The target is a CopY family transcriptional regulator from Acidobacteriota.

Target sequence: MRAVREMPPPLELECLKALWSIGQGNVHDVRRVLAGRRDLAYTTVMTLLDRLVRKEAVSRRKVGRSFVYVPVLERDFLRRMAVRQLVDAFFEGSQEELLAYLHGGEEPGEPPVTSPSAEPRLDTALL

Starting binder sequence: SEESEEESELSEEEYEKIERRMINLLEKFREYAKEQGIPEEFELNREFIVEYFEEIIEELASSS

In silico complex, binder last:
Amino acid sequence: MRAVREMPPPLELECLKALWSIGQGNVHDVRRVLAGRRDLAYTTVMTLLDRLVRKEAVSRRKVGRSFVYVPVLERDFLRRMAVRQLVDAFFEGSQEELLAYLHGGEEPGEPPVTSPSAEPRLDTALL
Amino acid sequence: SEESEEESELSEEEYEKIERRMINLLEKFREYAKEQGIPEEFELNREFIVEYFEEIIEELASSS
């Protein structure tokens, strides 16, 4: 099974968020959720949902004469991806260091010159 | 004043400190993404990072 390894593009993400908010739905349901912010054609939404199906972020089943789309990729997974980028950039890949900072620990910096673990790290040295 | 904290709520001062540090991280991440030439990646991630931060606050407020 191919897992999503990157954040979906903006319009695909909006379709996925629409599915999370309603649990599941057909193209019309997703269009209706998006209508307040985006006026997308039926075929455009169908294409975006099909891209998400090919990425295994959404599954599709036939109900009567139409398809119902069900989110497979969890919001929590994308949240962890986003947080991992933050943690990699500022805390040397350590979520414990992030939590320690939030509780009053040392300010993050690149690279921290006063920290005992101030050695450069290849994974977080993006300068 | 003696604030009784049930099992679930941080003090107002603790919430404010944590929130300031969360905001500081978001600003540092925005600057970092700009310096790396990927400011749009920050915008895609921002919503999810905020959701994660909100979960941290909720976990700190609960005993579990």

Every structure and every effect on binding described here comes from computation, and none has been measured.

What happens when the binder's first helix receives K17S/L25I/K28M? Predicted binding is greatly reduced, and the starting design remains the reference. There, binder L25 rests against target F91 and Y101, and K28 lies along target F90, while binder K17 only grazes the target. The variant cannot be placed reliably, so its new contacts are unknown and the loss cannot be assigned to any one mutation.

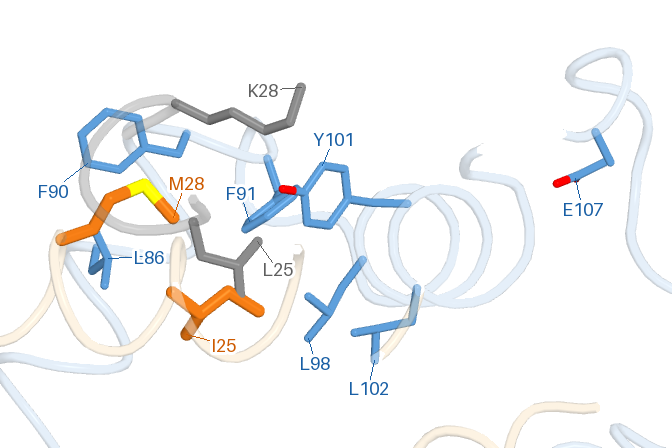
L25I/K28M near target F90, F91 and Y101, with old side chains in gray, new ones in orange and target residues in blue. Here and below, any dashes link polar atoms that lie close in one sampled model; a bond that most other predictions lack is treated as absent in the text.

How does the binder fare with R21K/Y52W, one mutation in each helix? It is predicted to bind much worse. In the reference, binder R21 hydrogen-bonds to the backbone of target Y101 and G105 and lies against L102 and G104. Binder Y52 contacts target R79 and V83 and hydrogen-bonds to Q95. No dependable arrangement emerges for the variant. Lysine keeps the charge but lacks arginine's broad hydrogen-bonding group, and tryptophan may be too bulky, so either could be responsible.

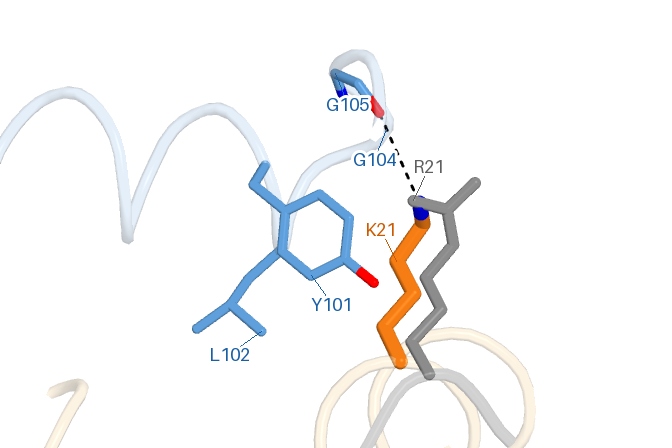
R21K beside target Y101, L102, G104 and G105.

What about N45S/I56M, both in the second helix? The calculation disfavors this pair. Binder N45 sits against target A82 and hydrogen-bonds to Q85, while I56 meets target L99. The variant's position is uncertain, but serine may offer too little surface, and flexible methionine may fit less snugly than isoleucine.

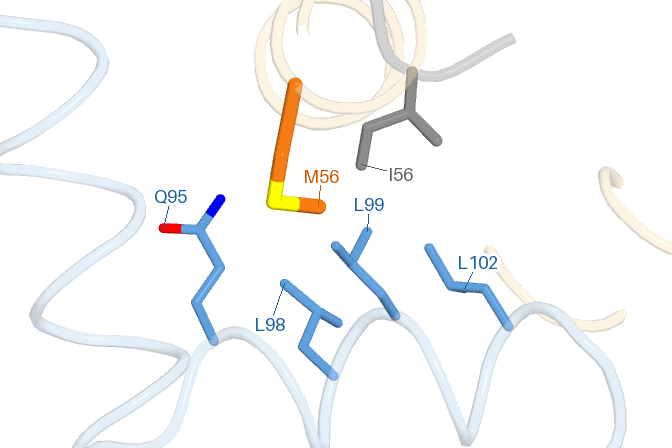
I56M near target L98, L99 and L102, with the variant overlaid on the earlier design's pose.

Does Q36L/E55Q change the picture? Predicted binding is reduced. Binder Q36 has no consistent partner, and leucine there only brushes target L86. Binder E55 gives up its salt bridge with target R79, and the glutamine hydrogen-bonds to R80 instead. Binder I18 and Y32 gain contacts with target H103 and L86, respectively, but these may not make up for the lost charge pair.

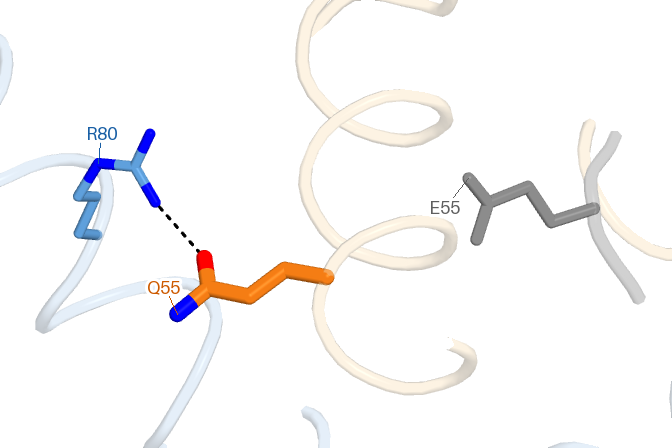
E55Q and target R80, with the old binder overlaid on the new pose.

What follows from I18K/E51F? By the model, this variant is far less likely to bind. In the reference, binder I18 touches target L102, and E51 forms salt bridges with target R75 and R79. The variant has no reliable placement. It plausibly suffers from putting a charge beside a leucine, from removing the arginines' acidic partner, or from both.

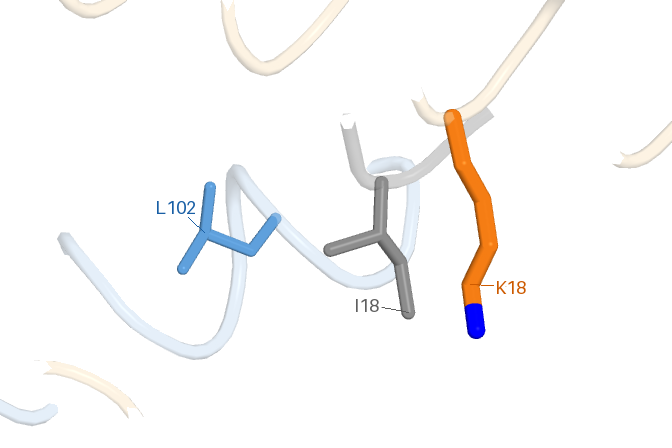
I18K beside target L102, with the variant overlaid on the earlier design's pose.

How is R21Y/Y52W/I56V received? The combination is predicted to be very damaging, and the model cannot settle on a complex. Tyrosine is unlikely to reproduce the hydrogen bonds from binder R21 to the target backbone, and valine has less reach toward target L99 than isoleucine. Both variants carrying Y52W also replace R21, so those effects cannot be separated.

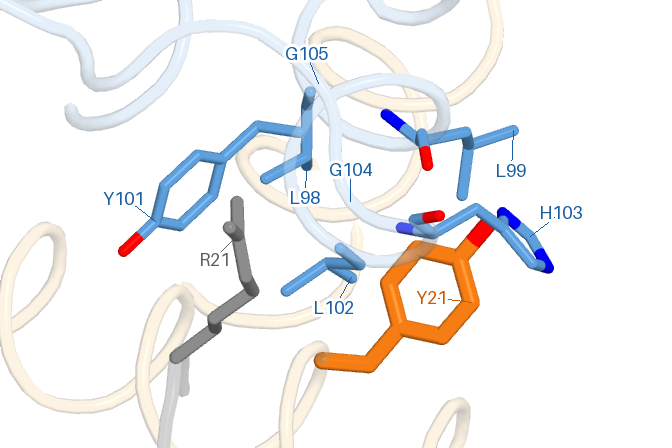
R21Y near target Y101, L102, G104 and G105, with the variant overlaid on the earlier design's pose.

What does F29L/E51K do? Predicted binding falls sharply. Binder F29 spreads its ring over target Q85, L86 and F90, a patch that leucine would probably cover less fully. Lysine at binder position 51 would face target R75 and R79 with a like charge. Both explanations are inferences, since the variant's placement is unresolved.

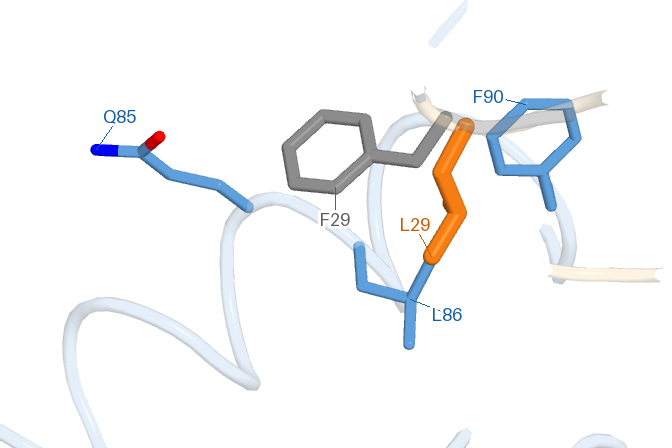
F29L near target Q85, L86 and F90, with the variant overlaid on the earlier design's pose.

Where does Q36M/Y52E lead? The variant is predicted to bind worse, and its contacts cannot be read with confidence. Binder Q36 has no regular contact to lose, which casts suspicion on Y52E. Although target R79 is nearby, glutamate would remove an aromatic ring from V83 and put a charge near that nonpolar side chain.

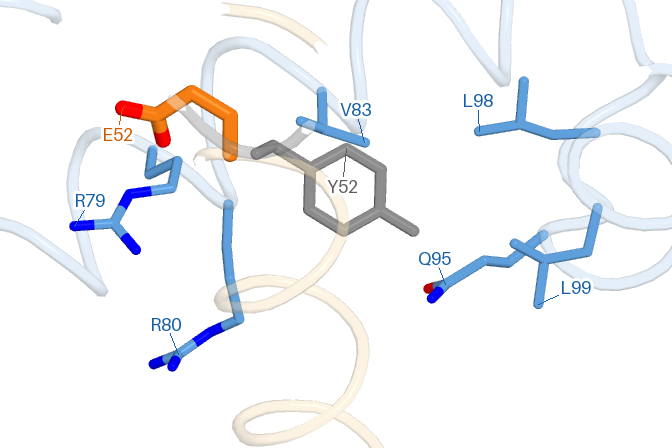
Y52E near target R79, V83 and Q95, with the variant overlaid on the earlier design's pose.

What is the effect of F29Y/E35R in the first helix? Predicted binding is improved, and this variant becomes the reference. Binder Y29 keeps an aromatic ring against target L86 and F90, though it loses Q85. Where binder E35 had no lasting contact, arginine forms a salt bridge with target E110 and leans on V113. Binder Q36 also gains a hydrogen bond to target T114, and R21 adds a backbone hydrogen bond to target Y101. The new hold on the acidic loop is a plausible source of the gain, although the two mutations arrive together.

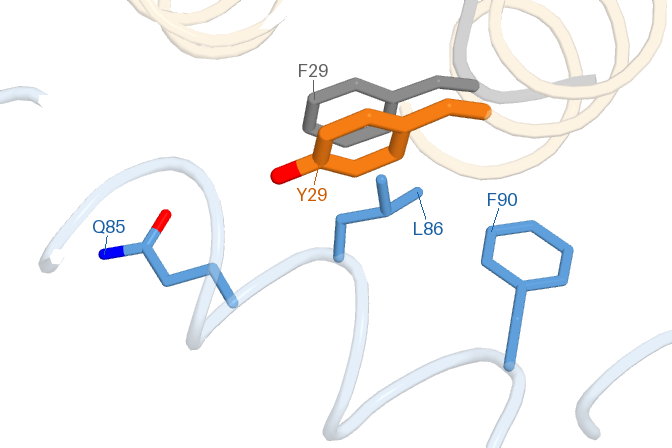
F29Y beside target Q85, L86 and F90.

How does the second helix respond to F48I/F53L? The calculation strongly disfavors the pair, and gives no trustworthy placement. Binder F48 occupies a broad site formed by target M7, L13, W20, R75, L78 and R79, which a smaller, branched isoleucine would probably underfill. Binder F53 has only a glancing contact with target L86, though it might support the binder's own fold.

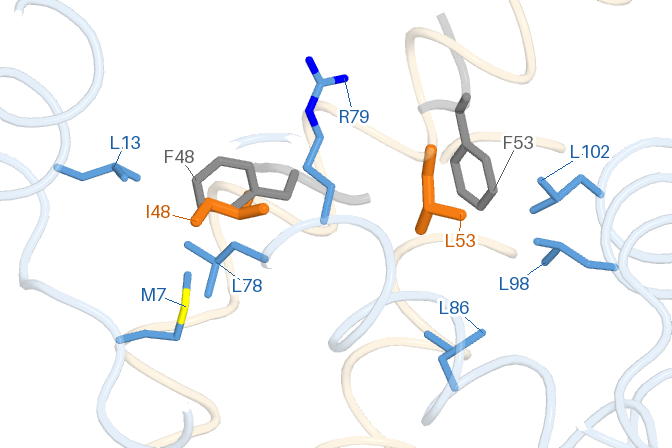
F48I/F53L near target M7, L13, L78, R79 and L86.

What comes of K17R/E51D/L60Y? Predicted binding is much reduced. Binder position 17 stays marginal, and the tyrosine at 60 contacts target L99 where leucine met H103. Binder D51 keeps the negative charge but loses the salt bridge with target R79, suggesting that glutamate's extra length matters. The hydrogen bond from binder Q36 to target T114 also disappears.

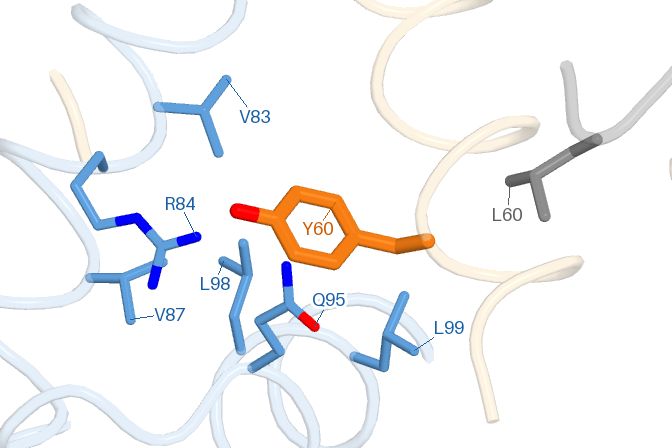
L60Y near target V83, Q95, L98 and L99, with the old binder overlaid on the new pose.

And L25I/Y29F/E41M, which includes a return to the original residue at 29? This set is predicted to be advantageous and becomes the reference. Binder I25 retains target F90, F91 and Y101 while exchanging L86 for P108, and F29 keeps the tyrosine's contacts with target L86 and F90. Binder E41 had a salt bridge with target R121 but also sat near the like charge of target E6. Methionine removes both and just reaches target Q85, so relief of repulsion may contribute. Evidently L25I is acceptable in this setting, despite its presence in the earlier K17S/L25I/K28M variant.

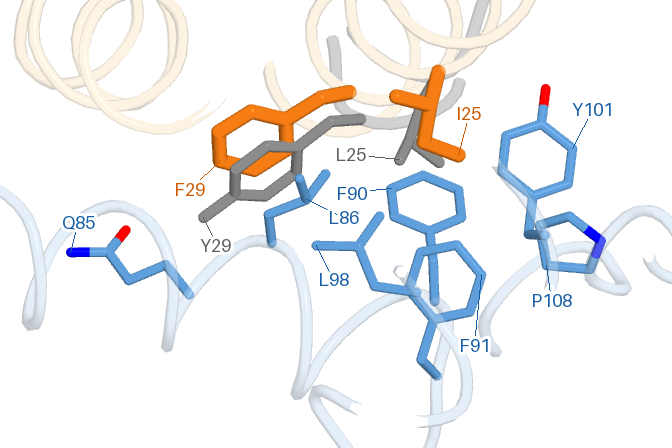
L25I/Y29F near target L86, F90, F91, Y101 and P108.

Is the calculation sensitive to E5L/F48L/Y52F? It predicts worse binding. Binder position 5, in a loop, stays clear of the target. Binder L48 holds target R75, L78 and R79 and adds A82, but loses M7, L13 and W20. Binder F52 still touches target V83 and Q95, without the hydrogen bond or the R79 contact, and I25 shifts from target Y101 to L86. As with isoleucine, the smaller residue at 48 seems to leave its site partly empty.

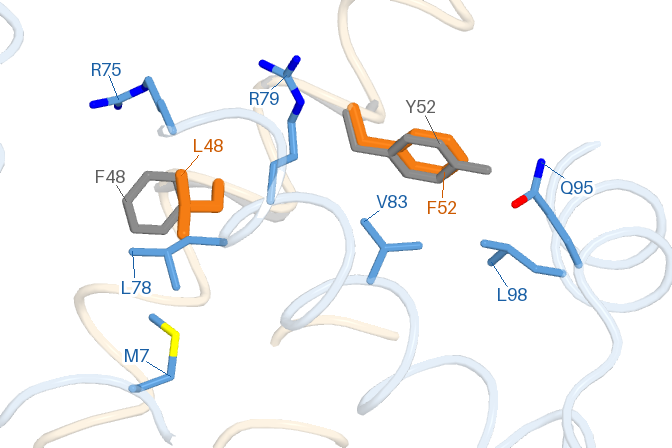
F48L/Y52F near target M7, R75, L78, R79, V83 and Q95.

What if the mutations are N45I/Y52F? By the model, the variant is more likely to bind, and it becomes the reference. Binder I45 gives up the hydrogen bond to target Q85 but keeps A82 and reaches M7. Binder F52 lies against target V83, Q95 and L98. Elsewhere, binder K28 gains a salt bridge with target E110, F29 regains Q85 and M41 meets P10, while I25 loses target Y101 and F48 loses L13. Nonpolar contact appears to compensate for the lost hydrogen bonds. The result also points to F48L as the likelier liability in the previous variant.

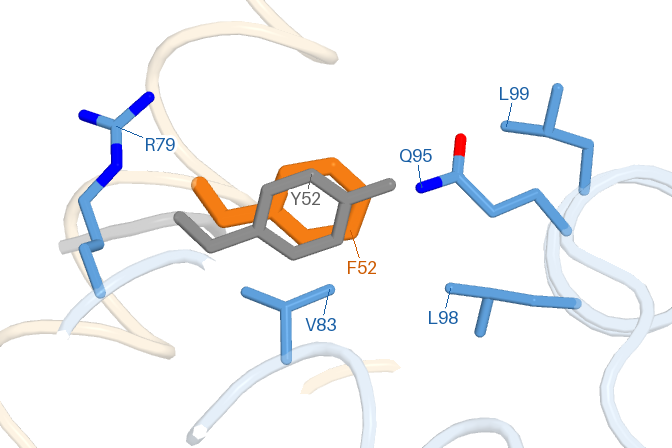
Y52F near target V83, Q95 and L98.

What happens with E47Q/E55K/L60F along the second helix? The variant is predicted to bind far worse. Binder E47 forms salt bridges with target K17 and R75, which glutamine only skims. Binder K55 loses glutamate's salt bridge with target R79 and finds no replacement. Binder F60 keeps target H103 and I56 gains L102, but R35 loses a hydrogen bond to the backbone of target P111. Stripping acidic partners from the target's basic patch is the most plausible explanation.

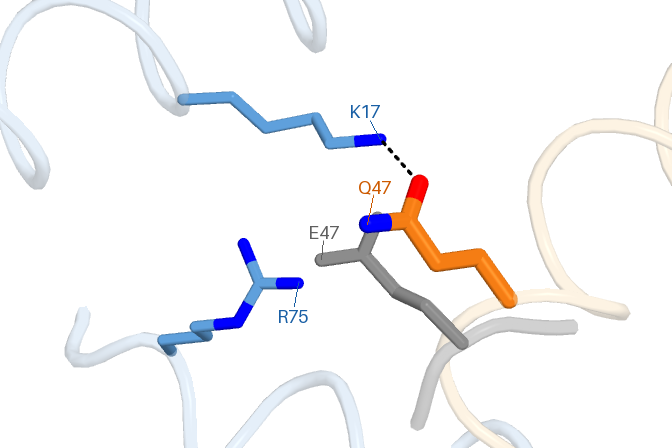
E47Q beside target K17 and R75.

How does R35Q/M41L/E47I compare? Predicted binding drops steeply, and the binder shifts on the target. Binder Q35 loses arginine's hold on target E110, P111 and V113. Binder L41 touches target L127 instead of M7, P9 and P10, and I47 trades the salt bridges for contact with target P10 and L13. Binder K28, Y32 and Q36 also lose interactions with target E110, F90 and T114, respectively. New contacts, including a salt bridge from binder E51 to target K17, apparently do not compensate.

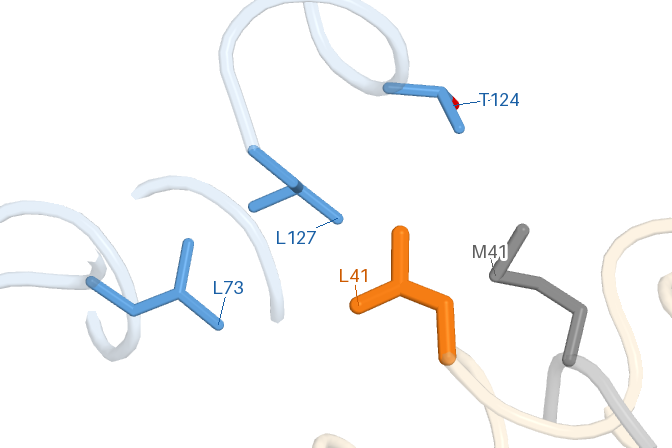
M41L near target L73, T124 and L127, with the old binder overlaid on the new pose.

The best design overall is therefore the N45I/Y52F variant, which differs from the start by L25I/E35R/E41M/N45I/Y52F. It is predicted to bind far better than the starting design, with a confidently modelled interface.

Final binder sequence: SEESEEESELSEEEYEKIERRMINILEKFREYAKRQGIPEMFELIREFIVEFFEEIIEELASSS

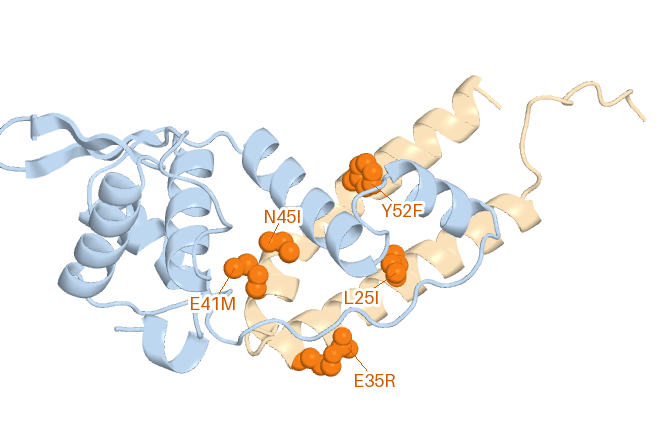
The whole final complex, with the target in pale blue, the binder in pale orange and side chains that differ from the start as orange spheres.

What, then, does this target want? With the caution that no mutation is tested alone, the predictions favor a nonpolar center with matched charges around it. On the binder's first helix, they favor aliphatic residues at 18 and 25 against target L102 and F90/F91, and an aromatic ring at 29 over L86 and F90. Binder R21 suits the target backbone at Y101 and G105, while K28 and R35 pair with target E110.

On the second helix, the predictions favor phenylalanine at 48 by target W20 and L78, and at 52 by V83 and L98. Nonpolar M41, I45 and I56 meet target P10, A82 and L99, respectively. Glutamates at binder positions 47, 51 and 55 face the basic patch of target K17, R75 and R79. The changes to avoid, by the model, are neutralizing or reversing those acids, shortening E51, replacing R21 or R35, giving up the ring at 29 or 48, and placing tryptophan or glutamate at 52.